Client: The target is the response regulator receiver protein from Pedosphaera parvula.

Target sequence: MGQQIKVMIMDNCDDDRFLLQRSLRTHPDLKVIGEMDQGDTVLDYLAGKGPFADRARHPIPDVLLVDAVMPQKGAVEILRWLQDHPMPQLTVFVLSGSVFHEECQQLVDMGAKACYEKTGDLDLLNAIVDEIDTFSHTGRFDRSKAPKSFIQGRDARF

Starting minibinder: PTPDERLKRQARYYLRRYKRVFSLLIEAGLDDEEHVQKRLERLERMIRKVKNPAVRAEFLRELEEVKRDYEEMRRRQ

Consultant: All structures and binding effects discussed here are computed predictions rather than laboratory measurements.

Client: What happens to binding when the binder carries R9K?

Consultant: It is predicted to improve. In the binder's first helix, lysine keeps arginine's salt bridge to target E117 and its contacts with target S98 and F100, and adds V99. The shorter side chain may fit this loop better while preserving the charge. This candidate becomes the reference, the best design so far, on which further changes are made.

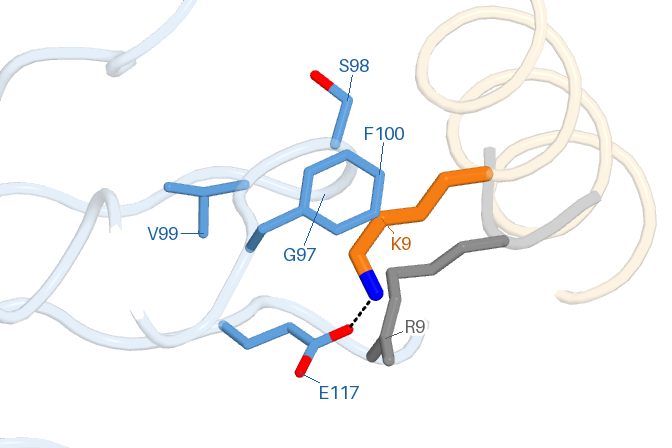
R9K, with the old side chain gray, the new one orange, and target S98, V99, F100 and E117 blue. Each close-up shows one of several predicted models, with close polar atoms joined by dashes; the description keeps to bonds found in a majority of the models.

Client: Is R20L likely to make the binder stickier?

Consultant: Yes, it is predicted to be stickier. Arginine at this first-helix position only grazes target L122, whereas leucine rests against both L19 and L122. Those greasy side chains plausibly prefer a nonpolar partner. The change carries forward.

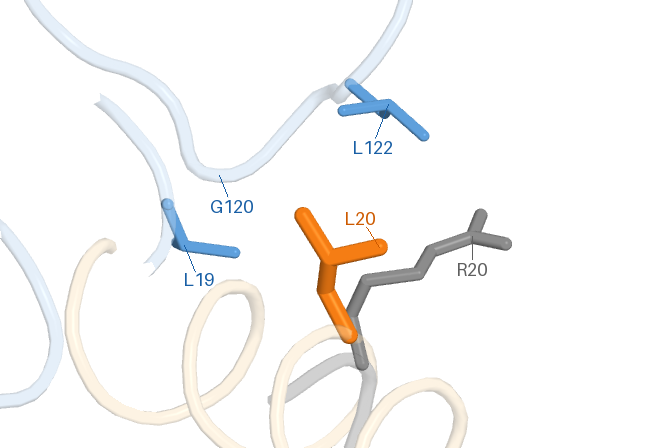
R20L beside target L19, G120 and L122.

Client: How should Q10K/K38I/N52D rank against the reference?

Consultant: Above it in predicted binding, so all three are kept. Binder K10 touches target S98, as glutamine does. Position 38 in the second helix and position 52 in a loop have no lasting target contact before or after. The contacts don't explain the gain, and no single change can take credit.

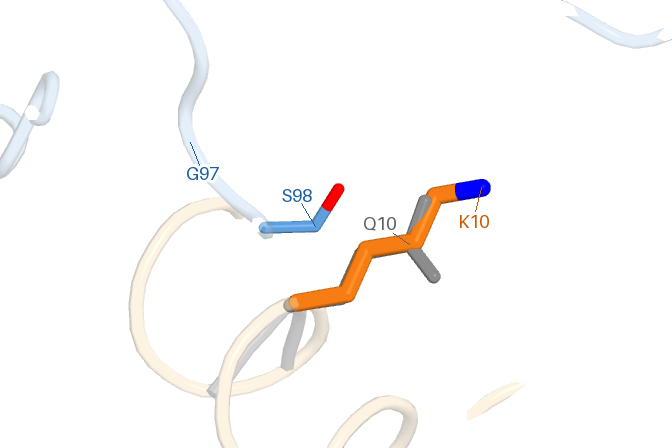
Q10K beside target G97 and S98.

Client: Does R17S/Y18L compromise binding?

Consultant: No, it's a predicted improvement, and the new reference. Binder R17 forms a salt bridge with target D16 and lies against D15 and L19, while serine merely brushes L19 and G120. Binder position 18 skims target D15 either way. Elsewhere, binder P1 gains contact with target E103, and binder R6 with target V69. Less bulk may let the first helix settle better, though this candidate can't separate the two changes.

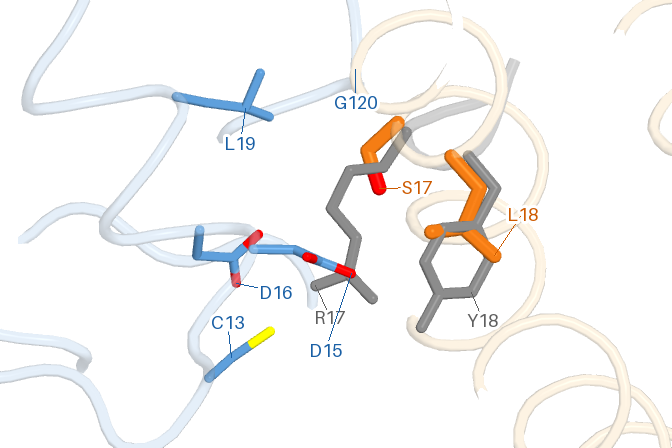
R17S/Y18L near target D15, D16, L19 and G120.

Client: Is binding impaired by S17R/R42E?

Consultant: Yes, the prediction is weaker binding, so the reference stands. Arginine regains its salt bridge to target D16, but binder P1 and R6 lose target E103 and V69, respectively. Position 42 in the second helix stays out of the interface. That casts suspicion on arginine, although an effect of the charge reversal at 42 can't be excluded.

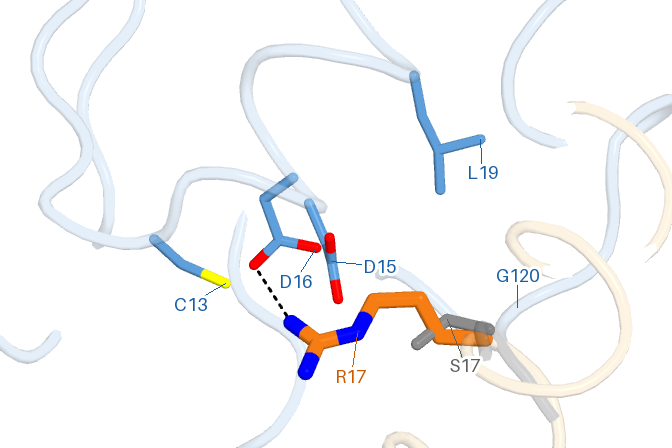
S17R near target D15, D16 and L19.

Client: Does L18F/L25S tend to improve or spoil binding?

Consultant: It is expected to spoil it, and neither change is kept. Binder position 18 still only skims target D15. Further along the first helix, L25 sits against the target's F18, which serine hardly reaches. Losing that nonpolar contact is a plausible cause, but the changes aren't separated.

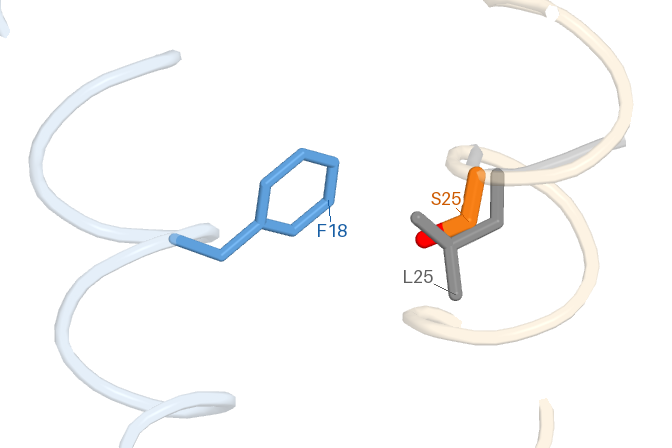
L25S beside target F18.

Client: What happens to binding with S17R alone?

Consultant: It deteriorates in the prediction, so serine stays. Again the salt bridge to target D16 returns, while binder P1 loses target E103 and binder R6 loses target V69. This isolates position 17. Perhaps accommodating arginine costs more along the helix than its salt bridge repays.

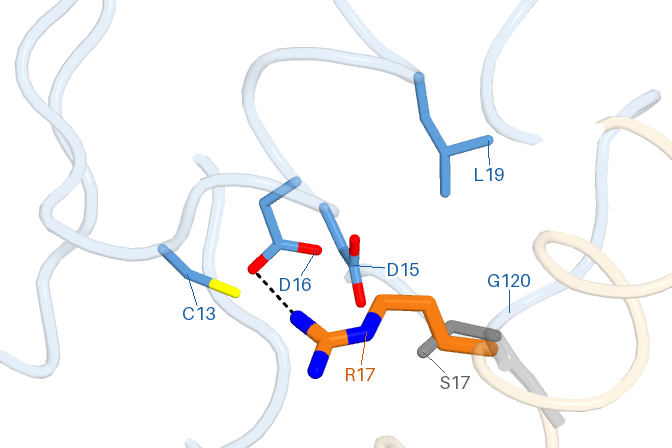
S17R with target C13, D15, D16, L19 and G120.

Client: Is F22L/E41D likely to make the binder stickier?

Consultant: No, predicted binding is about unchanged, and the reference stays. Position 22 in the first helix remains nonpolar, position 41 in the second remains acidic, and neither engages the target in either form.

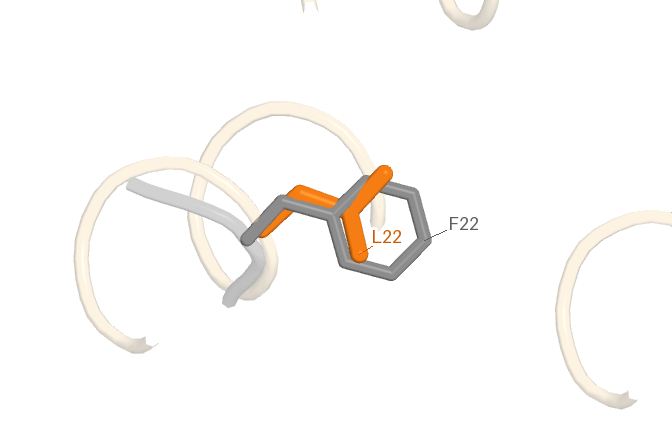
F22L, with no target residue close enough to draw.

Client: Where does E5I/Y14F rank against the reference?

Consultant: About level in computed binding, so it isn't adopted. In the first helix, isoleucine leans on target F100, which glutamate only grazes, but binder P1 loses target E103. Either ring at position 14 meets target C13, suggesting that tyrosine's hydroxyl matters little there.

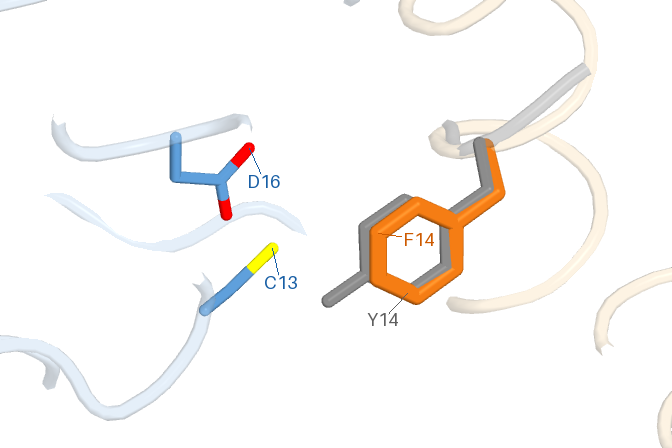
Y14F beside target C13 and D16.

Client: Does E5R/K10E compromise binding?

Consultant: No, it is predicted to roughly match the reference, which remains in place. Binder R5 makes fuller contact with target F100 than glutamate does, and position 10 keeps touching target S98. Either these positions tolerate charge reversal, or the two effects cancel.

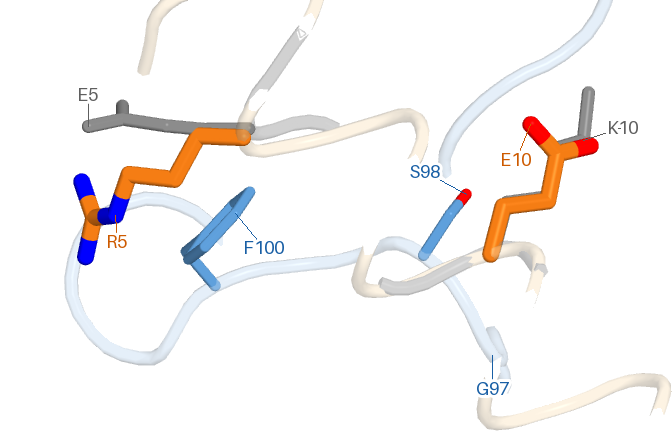
E5R/K10E near target G97, S98 and F100.

Client: Is binding impaired by E5G/K9F/R39D?

Consultant: Yes, severely in the prediction, and the candidate is dropped. No reliable bound arrangement emerges, so only the old contacts offer clues. Phenylalanine can't reproduce binder K9's salt bridge to target E117. In the second helix, aspartate replaces R39's attraction to target D15 with a like charge. Binder E5 hardly touches target F100, but glycine may loosen the helix. Any of these could contribute.

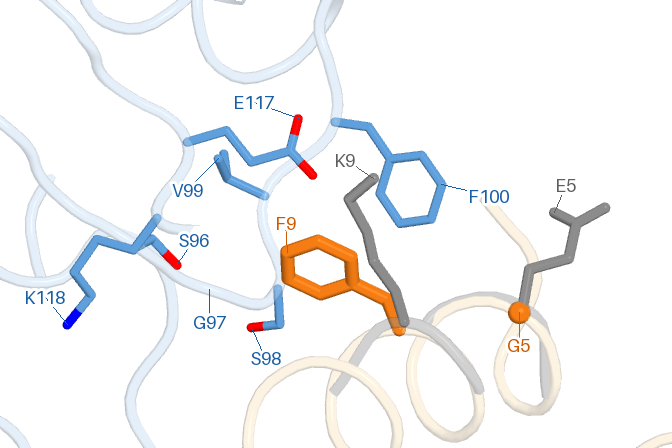
E5G/K9F laid onto the reference's pose, near target S98, V99, F100 and E117.

Client: Does R76A tend to improve or spoil binding?

Consultant: It seems to do neither in the prediction, and isn't kept. This third-helix position has no steady contact with the target as arginine or alanine.

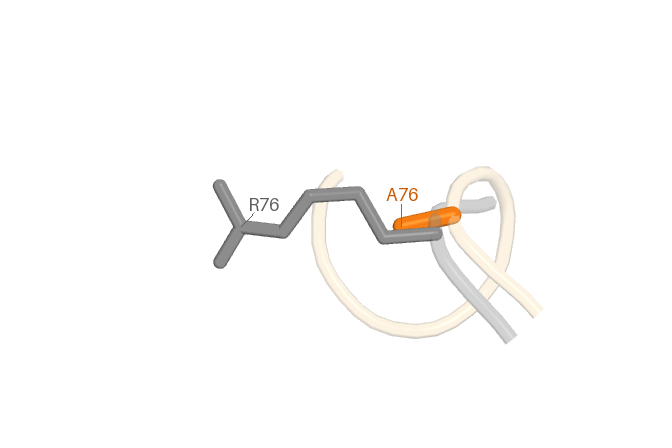
R76A, with no target residue near enough to show.

Client: What happens to binding when the binder carries A28Q?

Consultant: It is expected to stay level, so alanine remains. Alanine, late in the first helix, makes no lasting target contact. The longer glutamine just reaches target F18 and R22, apparently too lightly to matter.

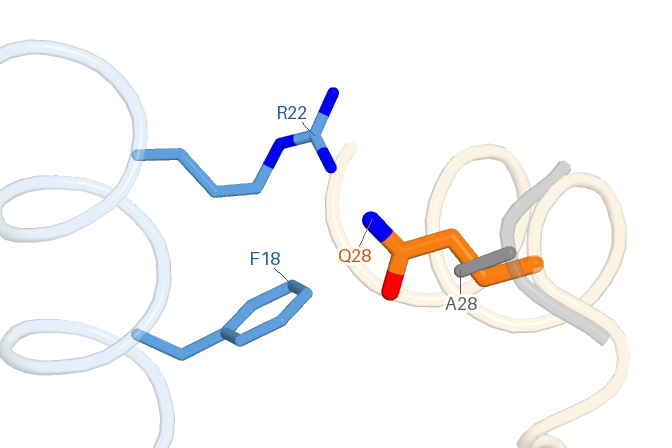
A28Q near target F18 and R22.

Client: Is E5W/K10T/L24D likely to make the binder stickier?

Consultant: No, it is predicted to be far less sticky, and is set aside. It can't be placed on the target with confidence. In the reference, binder L24 lies against target F18 and R22, and a short, charged aspartate would probably cover that aromatic ring poorly. However, bulky tryptophan near target F100, or threonine, a weaker helix former, near target S98 could share the blame.

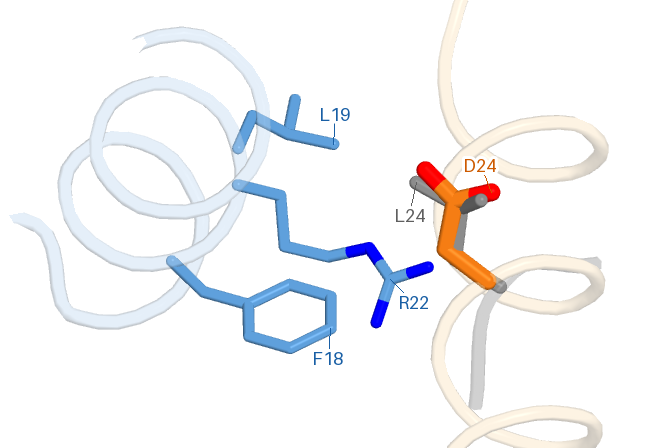
L24D laid onto the reference's pose, near target F18, L19 and R22.

Client: How should R16L rank against the reference?

Consultant: Far below it in predicted binding, so arginine stays. From the first helix, R16 rests on target G120, while leucine only brushes T119 and G120. Arginine's reach or polarity may suit this loop, but the modest contact difference doesn't fully explain so large a drop.

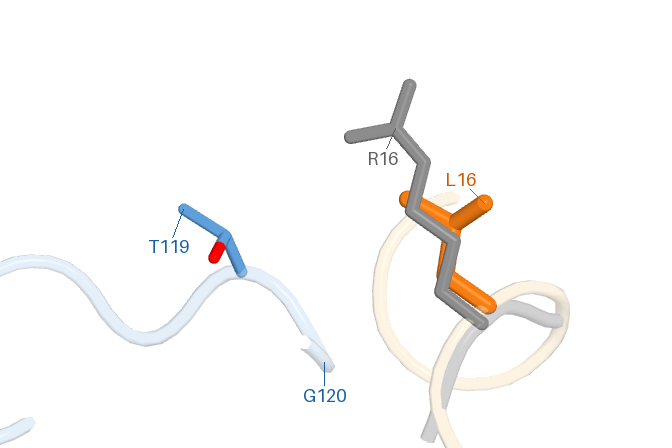
R16L beside target T119 and G120.

Client: Does K9F/R39M compromise binding?

Consultant: Yes, modelled binding suffers greatly, and neither change is kept. There is no dependable bound structure. Both replacements are uncharged, so the reference's salt bridges to target E117 and D15 can't form. The collapse thus occurs even without glycine at 5 or a negative charge at 39, though the shares of positions 9 and 39 remain unknown.

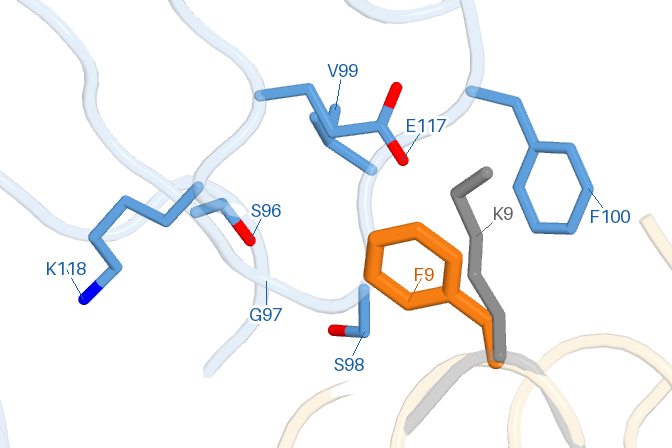
K9F laid onto the reference's pose, near target S98, V99, F100 and E117.

Client: Is binding impaired by E34A?

Consultant: No, it's predicted to be preserved, and the reference is unchanged. Neither residue at this second-helix position engages the target. Binder R6 loses target V69, suggesting that this contact alone isn't decisive.

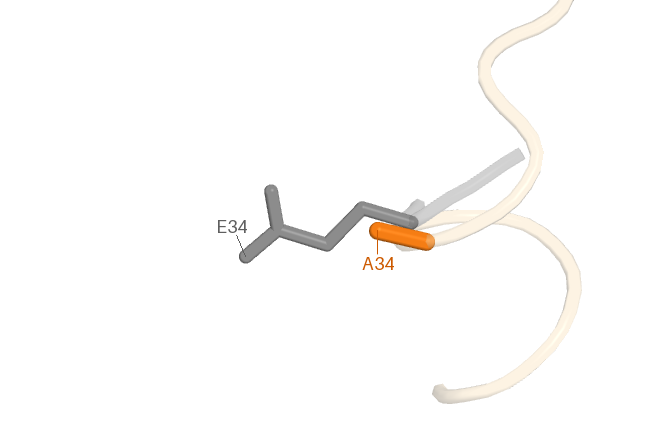
E34A, with no target residue close enough to appear.

Client: Which design is best overall?

Consultant: The one carrying R9K/Q10K/R17S/Y18L/R20L/K38I/N52D. It is predicted to bind far better than the start, with a confidently modelled interface.

Its sequence: PTPDERLKKKARYYLRSLKLVFSLLIEAGLDDEEHVQIRLERLERMIRKVKDPAVRAEFLRELEEVKRDYEEMRRRQ

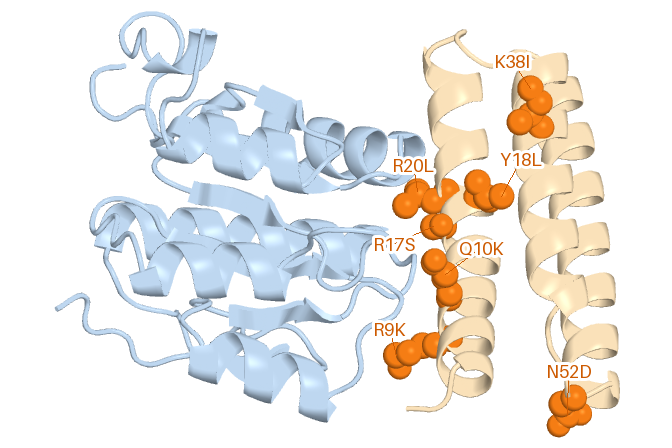
The whole final complex, with the target pale blue, the binder pale orange, and side chains that differ from the start as orange spheres.

Client: What does this target want from a binder?

Consultant: The predictions favor an interface carried mostly by the first helix and flanked by positive charges: binder R6, K9 and, from the second helix, R39 pair with target E103, E117 and D15, respectively. Binder R6 also hydrogen-bonds to the backbone of target S98, and lysine is preferred over arginine at 9.

In the middle, binder Y13 hydrogen-bonds to target D16 and lies against G97 and K118 through G120, though, like R6, it is never varied. A ring at binder position 14 meets target C13, while arginine is favored over leucine at 16 and small serine over arginine at 17. Further along, nonpolar binder L20, V21, L24 and L25 cover the patch around target F18, L19 and L122.

The predictions argue against removing the positive charges at 9 and 39 together and, less certainly, against polar residues at 24 or 25. They also caution against counting every salt bridge as a gain, since the one from position 17 comes with weaker computed binding.